# Design review: a minibinder for bacterial tRNA-specific adenosine deaminase

A tryptophan stands out at this site on bacterial tRNA-specific adenosine deaminase, set in a largely nonpolar helical stretch with charged loop residues around it. All structures and binding effects below are computed, and none of these binders has been made or measured.

Target sequence: MTEEYYMQQALREAQLAFDKGEVPVGAVIVIDNKIIARGHNQVEQLKDPTAHAEMIALTSAFNYLGAKYLPDASLYVTVEPCLMCTGALYWSKVRRVVWGAADEKNGHARITGNNWPFHPKATIERGVMATECASLMKSFFEMRR

Starting binder, 90 residues: MSEENREELRRVAREVKEAKKKSGSLEAMRIARFISGNVEMAEEGLEELRLAVLFIRAMVEKVSPKYKPLLEDVLRRFERVLEEEERLAQ

Here is the predicted structure of the unmutated complex.
């Protein structure tokens, strides 16, 4: 399976959020080439401002595995993680973080700059299907003008 | 990290876990897990403690109003521990 395949699955989650009137961010968690958890933004649905796609997917993965660390996991998310979600990825020891579109307003890099906010053993990949991920975000906010 | 500061951070985690029991909400559960994770990483070193302060500050900005006072107290206690640890490292 390719990076694009997993990001496409994250985008399908983002579309579910879009259809419910939620900010369209989606995520999947992969271990051994299997998607073991999924999530999308549910802030309005759950009335929980921490219910970001990454946080939902992480909670699902912890419950599925009965674990608090994910050292073999890759997380694919359609938009650059904010600093809160980056912190959750750090202490959960996620091995690989992949995102689509940058988020200049709410992404972690706006705050951390050149400082590395991920676990030292983690790797990142950015820009996977970035145009498609960004287009969905843009469509959502343009429809709500 | 000094023994006193280590015990303070562990006390913070216990207090948040107790507060979670009163709520039972998924948000409270995520908060408790998040703080516990930050205590564990902060015990690893000074750089980890600096990151923990940043991550907790980010969560303060996100949580529902009813949890903000709890997390602001947590943040203040982490910041005090960081200030002491940085002074000792000079």
């Amino acid at each position: 399976m390719t990076e694009e395949y997993y990001m496409q699955q994250a985008l399908r989650e983002a579309q579910l959020a879009f259809d419910k009137g939620e900010v369209p961010v989606g995520a999947v968690i992969v271990i051994d080439n299997k998607i073991i958890a999924r999530g999308h933004n549910q802030v309005e649905q759950l009335k929980d401002p921490t219910a970001h796609a990454e946080m939902i997917a992480l909670t699902s993965a912890f419950n599925y595995l009965g674990a608090k660390y994910l050292p073999d996991a890759s997380l694919y998310v359609t938009v650059e993680p904010c600093l809160m979600c980056t912190g959750a990825l750090y202490w959960s020891k996620v091995r690989r973080v992949v995102w689509g579109a940058a988020d200049e307003k709410n992404g972690h890099a706006r705050i951390t700059g050149n400082n590395w906010p991920f676990h030292p053993k983690a790797t990142i990949e950015r820009g996977v299907m970035a145009t498609e991920c960004a287009s969905l975000m843009k469509s959502f906010f343009e429809m709500r003008r | 990290m000094s023994e006193e500061n280590r015990e303070e951070l562990r006390r913070v985690a216990r207090e948040v876990k107790e507060a979670k029991k009163k709520s039972g909400s998924l948000e409270a559960m995520r908060i408790a897990r998040f703080i516990s994770g930050n205590v564990e990483m902060a015990e690893e070193g000074l750089e980890e403690l600096r990151l923990a302060v940043l991550f907790i500050r980010a969560m303060v900005e996100k949580v529902s109003p009813k949890y903000k006072p709890l997390l602001e107290d947590v943040l203040r206690r982490f910041e005090r521990v960081l200030e002491e640890e940085e002074r000792l490292a000079q």

That tryptophan is the target's Trp91. The starting binder meets it with Arg33 and Phe34 of helix 2, while helix 3 lies along target Leu83, Met84 and Tyr90. Each step edits the incumbent, the best binder so far, and is judged against it.

## The Trp91 and Met84 surface

Step 1 changes Arg33 to Leu and Phe34 to Asp, and here predicted binding drops sharply. In the incumbent, Arg33 rests against target Phe62 and Trp91, and Phe34 covers target Met84, Ala88 and Trp91. The variant has no reliable pose. Burying a carboxylate on that nonpolar surface is probably costly, though the edits cannot be judged separately.

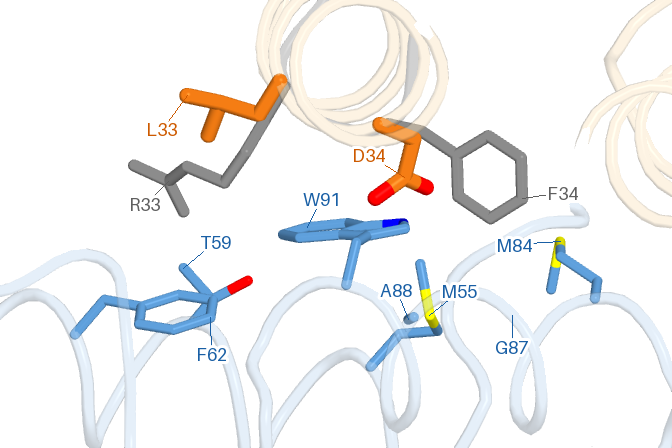
Arg33 to Leu and Phe34 to Asp are overlaid on the earlier pose near target Phe62, Met84 and Trp91, with old side chains gray, new ones orange and target residues blue. Only one of the repeated predictions is pictured each time, with dashes for its possible hydrogen bonds; the text follows the consensus of the predictions, so the two can differ.

For step 2, Leu54 to Lys with Lys62 to Ser, the model expects binding to fall steeply. Leu54 originally touches target Leu83, and Lys62 lies against target Met84. No dependable complex emerges. A new charge beside a leucine, or a side chain too short to cover the methionine, could be responsible.

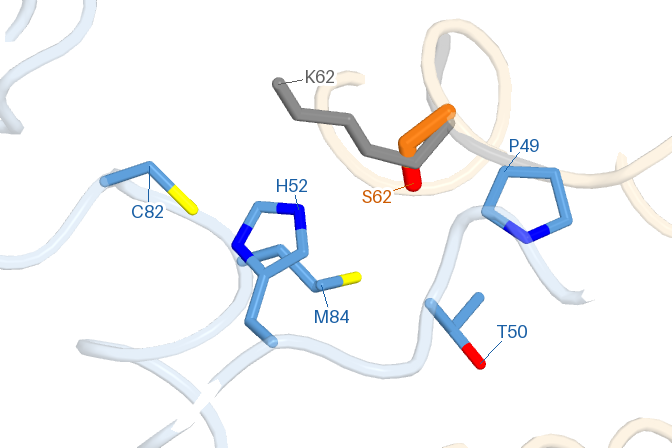
Lys62 to Ser is overlaid on the earlier pose near target His52, Cys82 and Met84.

## The loops at Lys68 and Pro49

What Glu40 to Leu does in step 3 is greatly weaken predicted binding. Glu40 forms a salt bridge with target Lys68 and a hydrogen bond with target Tyr69. Leucine can make neither, which may be why the binder can no longer be placed with confidence.

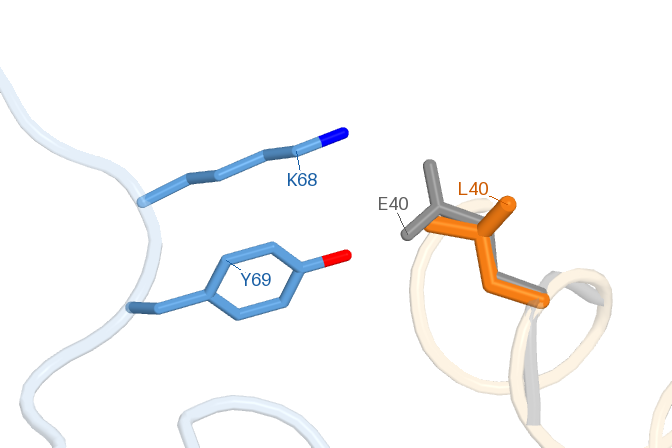
Glu40 to Leu is overlaid on the earlier pose beside target Lys68 and Tyr69.

With Ser64 to Met in place at step 4, the binder roughly matches the incumbent in predicted binding. Either side chain at this loop position touches target Pro49. Binder Arg30 gains a hydrogen bond to target Thr50, with no evident benefit, and Ser64 stays.

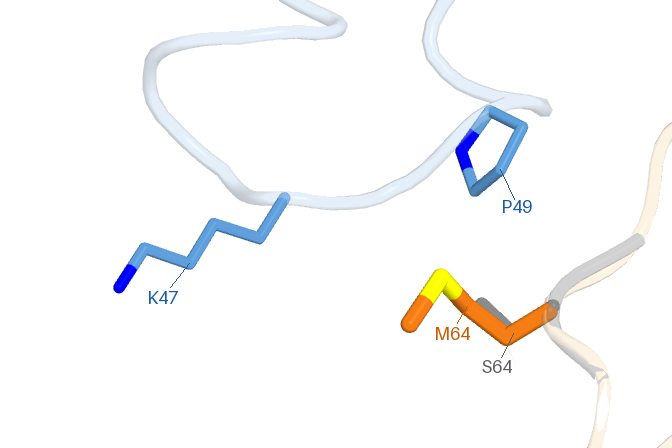
Ser64 to Met is shown beside target Lys47 and Pro49.

In step 5, Glu40 to Ala lowers predicted binding severely. Alanine cannot make the bonds to target Lys68 and Tyr69, and no credible pose results. Since small and large nonpolar replacements fare alike, the missing carboxylate is a likelier cause than crowding.

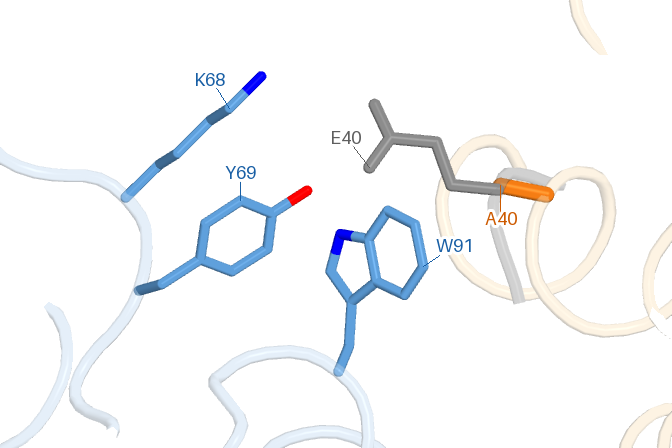
Glu40 to Ala is shown with target Lys68, Tyr69 and Trp91.

## The helix face around Gly87

For Phe55 to Tyr, step 6, binding is expected to fall a long way. Phe55 nestles among target Leu83, Thr86, Gly87, Tyr90 and Pro117. Adding just a hydroxyl leaves the pose uncertain, suggesting that this pocket lacks either room or a hydrogen-bonding partner for it.

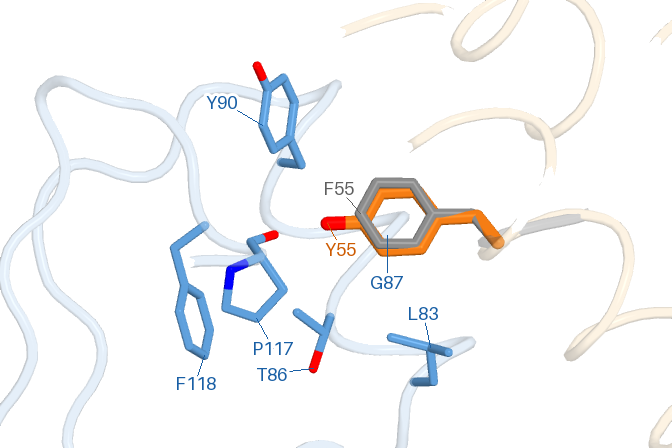
Phe55 to Tyr is overlaid on the earlier pose among target Leu83, Thr86, Gly87, Tyr90 and Pro117.

What Phe34 to Tyr does in step 7 is strengthen modelled binding. The ring keeps target Met84, Ala88 and Trp91, adds Met55 and Gly87, and hydrogen-bonds to the Met84 backbone. Elsewhere, binder Arg30 bonds to target Thr50, and binder Met41 reaches Trp91. This hydroxyl has a partner, which plausibly offsets the cost of burying it. The Tyr34 design becomes the incumbent.

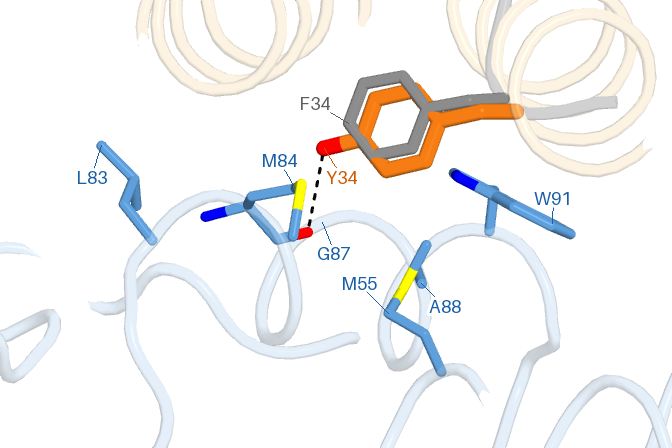
Phe34 to Tyr is shown with target Met55, Met84, Gly87, Ala88 and Trp91.

With Tyr34 to Phe and Asn38 to Ala in step 8, the binder is predicted to perform about as well as the incumbent. Phe34 retains only target Met84 and Trp91, but Ala38 settles against Trp91, which Asn38 only grazes. Binder Leu51 gains target Pro117, while binder Arg30 loses its Thr50 bond, Arg33 leaves Trp91 and Leu54 leaves Leu83. Gains and losses may cancel, and neither edit is kept.

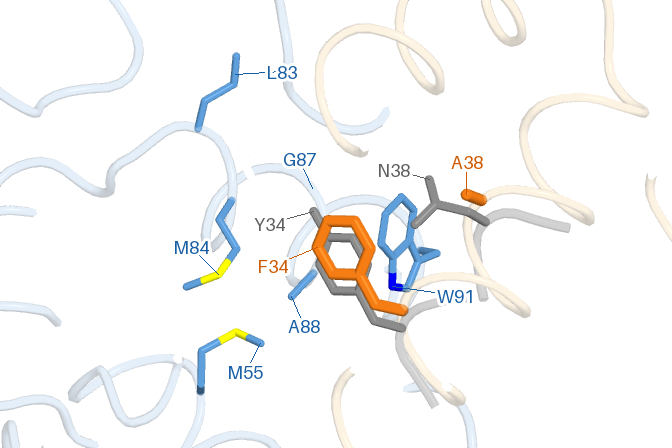
Tyr34 to Phe and Asn38 to Ala are shown near target Met84, Ala88 and Trp91.

## The Asp48 loop and neighboring helices

Step 9 changes Ser64 to Arg, and here computed binding goes down. Serine only brushes target Lys47 and Pro49, whereas arginine hydrogen-bonds to the Lys47 backbone and leans on Pro49. Binder Lys62 also gains target His52 and Cys82. However, binder Arg30 loses its Thr50 bond and Met55 contact, and Tyr34 loses target Gly87. Those losses may outweigh the gains.

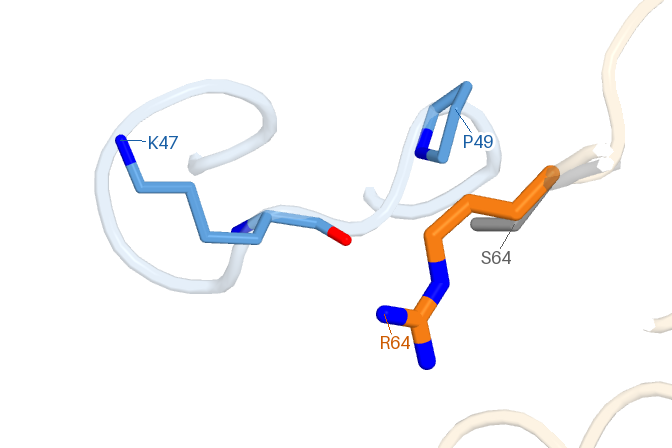
Ser64 to Arg is shown beside target Lys47 and Pro49.

For step 10, Glu27 to Asp with Ala58 to Leu, the model expects a large fall in binding. Glu27 sits against the like-charged target Asp48, and aspartate keeps that charge. Ala58 fits against target Leu83 and Met84, where leucine may be too bulky. With no trustworthy pose, neither edit can be singled out.

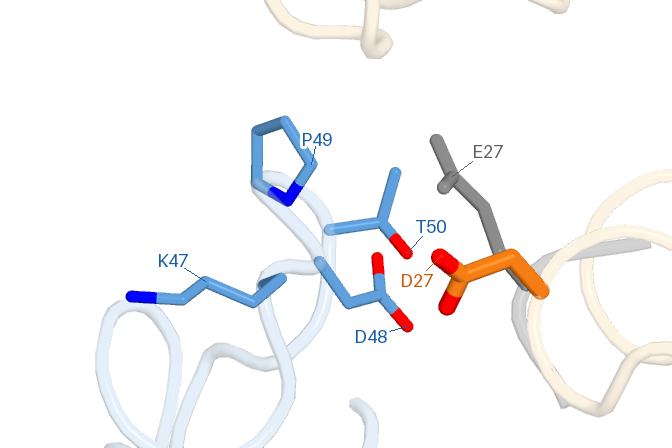
Glu27 to Asp is overlaid on the earlier pose near target Lys47, Asp48, Pro49 and Thr50.

The effect of Arg30 to Phe and Lys62 to Arg in step 11 is to strengthen predicted binding. Position 30 gives up its salt bridge to target Asp48 and its hydrogen bond to Thr50. Its new ring keeps target Met55 and spreads over Thr50, Ala51, Ile56 and Thr59. Arg62 holds target Met84, as lysine does, and adds His52 and Cys82, while binder Tyr34 loses Met55. Broader packing appears to repay the lost polar bonds, although each edit's share is unknown. Both pass into the new incumbent.

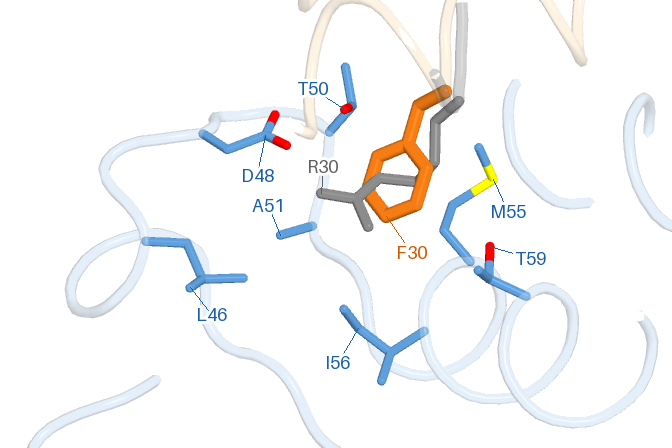
Arg30 to Phe is shown with target Asp48, Thr50, Ala51, Met55, Ile56 and Thr59.

## The central helix from Leu83 to Trp91

With Tyr34 to Phe alone in step 12, the binder falls short of the incumbent in predicted binding. The ring still meets target Met84, Gly87, Ala88 and Trp91, and only the hydrogen bond to the Met84 backbone disappears. This is good evidence that the bond matters, and it hints that Ala38 compensates for its absence in step 8.

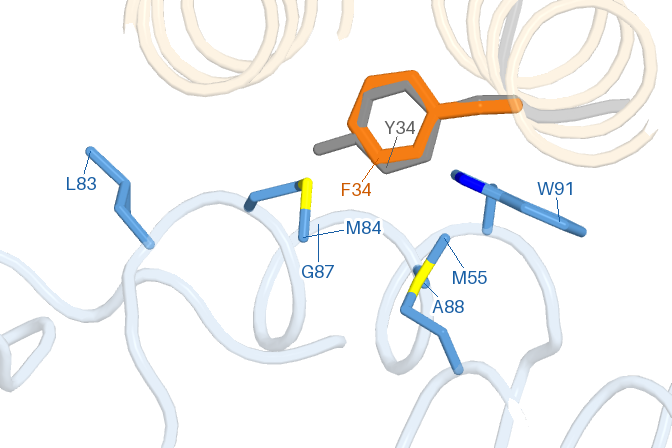
Tyr34 to Phe is shown with target Met84, Gly87, Ala88 and Trp91.

Step 13 pairs Gly37 to Trp with Phe55 to Val, which lowers predicted binding drastically. Gly37 just skims target Trp91, so an indole there might collide with it. Valine probably underfills the space Phe55 occupies between target Leu83, Tyr90 and Pro117. The pose is too uncertain to distinguish these explanations.

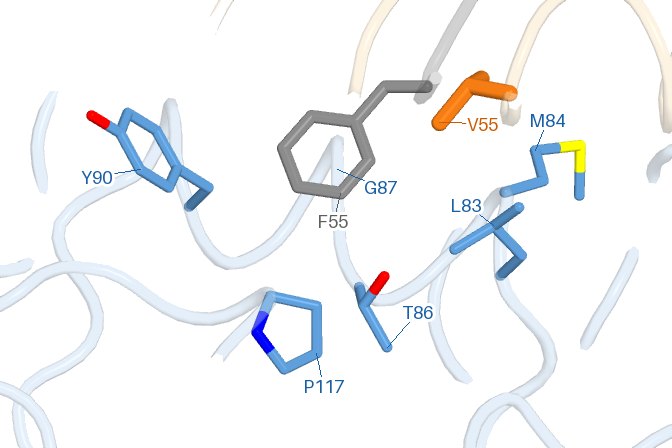
Phe55 to Val is shown among target Leu83, Gly87, Tyr90 and Pro117.

For Met29 to Leu with Phe55 to Leu, step 14, binding is expected to fall heavily. Met29 lies on target Thr59, and Phe55 spans the pocket around target Gly87. Both replacements are nonpolar, yet no convincing complex forms, suggesting that shape matters at one or both positions.

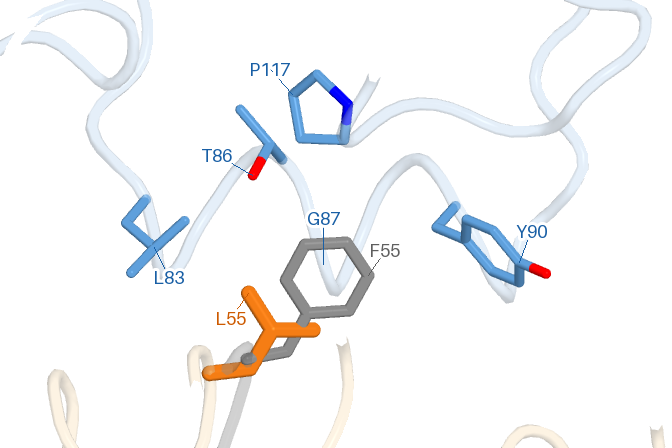
Phe55 to Leu is shown among target Leu83, Thr86, Gly87, Tyr90 and Pro117.

What Tyr34 to Phe and Arg62 to Glu do in step 15 is weaken modelled binding severely. The first removes the hydroxyl that bonds to target Met84, and the second puts a shorter, acidic side chain where arginine covers target His52, Cys82 and Met84. No reliable pose remains. The loss exceeds that of step 12, so Glu62 probably adds harm of its own.

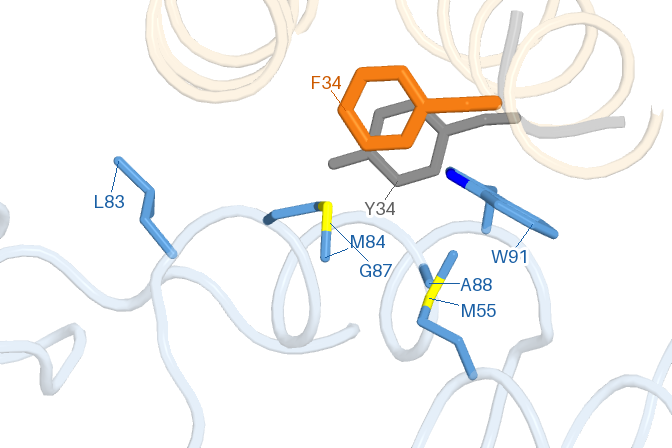
Tyr34 to Phe is shown near target Met55, Met84 and Trp91.

With Tyr34 to Trp and Glu44 to Pro in step 16, the binder is predicted to trail the incumbent by a wide margin. Tryptophan is unlikely to reproduce tyrosine's bond to target Met84. Proline removes Glu44's salt bridge to target Lys93 and may distort helix 2. Either could explain why the pose is unresolved.

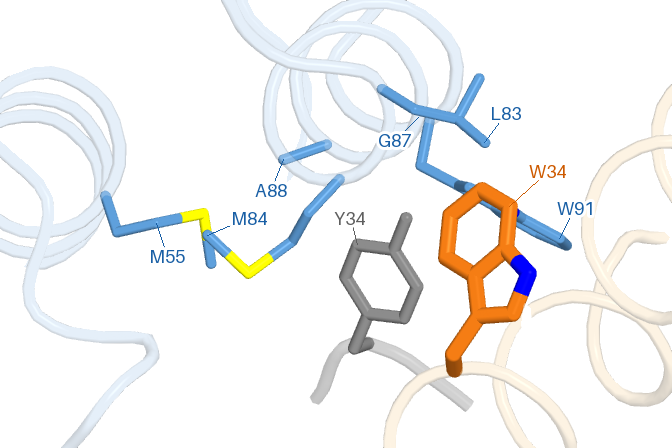
Tyr34 to Trp is shown with target Met84, Gly87, Ala88 and Trp91.

## Contacts at Thr59, Leu83 and Lys68

In step 17, Met29 to Gln reduces predicted binding. Methionine rests on target Thr59, whereas glutamine finds no lasting contact, and binder Tyr34 loses target Gly87. The side chains are similar in length, so methionine's nonpolar character is probably what counts.

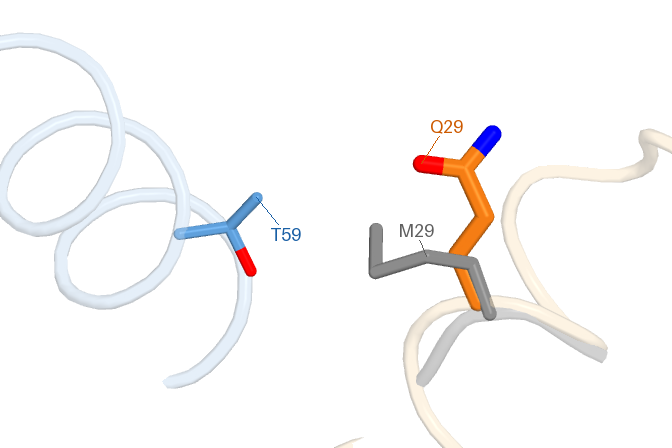
Met29 to Gln is shown beside target Thr59.

For Ala58 to Leu alone, step 18, the model expects binding to fall sharply. Alanine's methyl group sits against target Leu83 and Met84, and the larger residue yields no dependable pose, probably for lack of room. This edit could also suffice to explain step 10, though that step starts from an earlier incumbent.

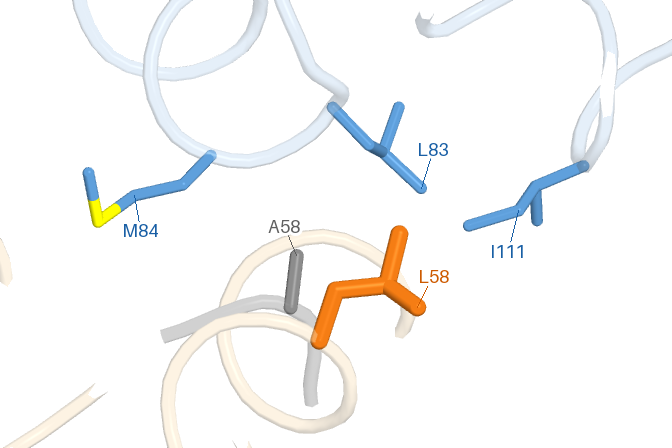
Ala58 to Leu is overlaid on the earlier pose near target Leu83, Met84 and Ile111.

The effect of Glu40 to Trp and Phe55 to His in step 19 is to weaken predicted binding greatly. The carboxylate serving target Lys68 and Tyr69 is gone, and a smaller, more polar ring replaces the one beside target Leu83 and Tyr90. The binder has no convincing placement. Both positions are sensitive to single edits, so both may contribute.

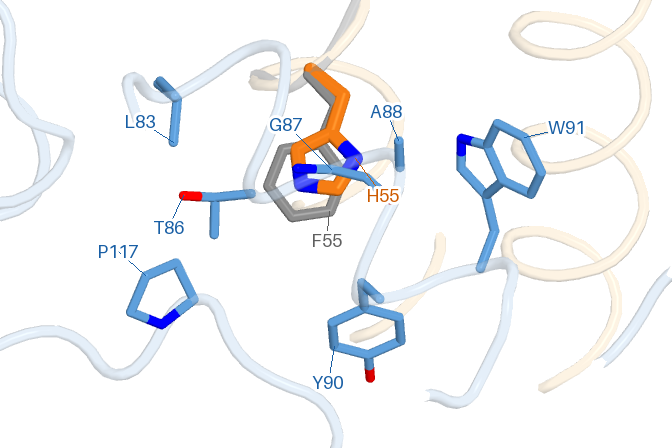
Phe55 to His is overlaid on the earlier pose among target Leu83, Gly87, Tyr90 and Pro117.

## The whole interface

The best design is the incumbent from step 11, carrying Arg30 to Phe, Phe34 to Tyr and Lys62 to Arg. It is predicted to bind far better than the start, with a confidently modelled interface.

Final binder: MSEENREELRRVAREVKEAKKKSGSLEAMFIARYISGNVEMAEEGLEELRLAVLFIRAMVERVSPKYKPLLEDVLRRFERVLEEEERLAQ

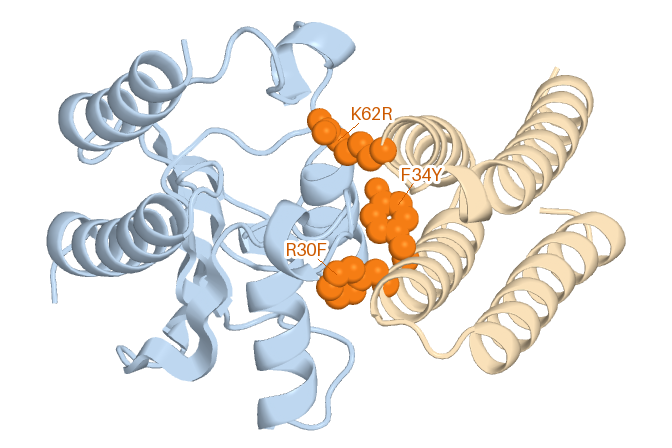
The final complex shows the target in pale blue and the binder in pale orange, with side chains that differ from the start as orange spheres.

The predictions favor a closely fitted aromatic core on the target helix from Leu83 to Trp91. Binder position 34 does best with tyrosine, whose hydroxyl reaches the backbone of target Met84. Position 55 does best with phenylalanine: tyrosine is strongly disfavored, as are variants carrying valine, leucine or histidine, though those include a second edit. Nearby, position 58 appears to need a small residue such as alanine.

Around that core, they favor glutamate at binder position 40 for target Lys68 and Tyr69, and methionine at 29 for target Thr59. Binder Phe30 and Arg62 are supported as a pair, extending coverage toward target Ile56 and His52. Longer side chains at loop position 64 bring no predicted gain.

The changes they disfavor are replacing the acid at 40 with a nonpolar residue, enlarging 58, altering the ring at 55, removing the hydroxyl at 34 without compensation, making 29 polar and, less certainly, placing an acid at 34 or 62.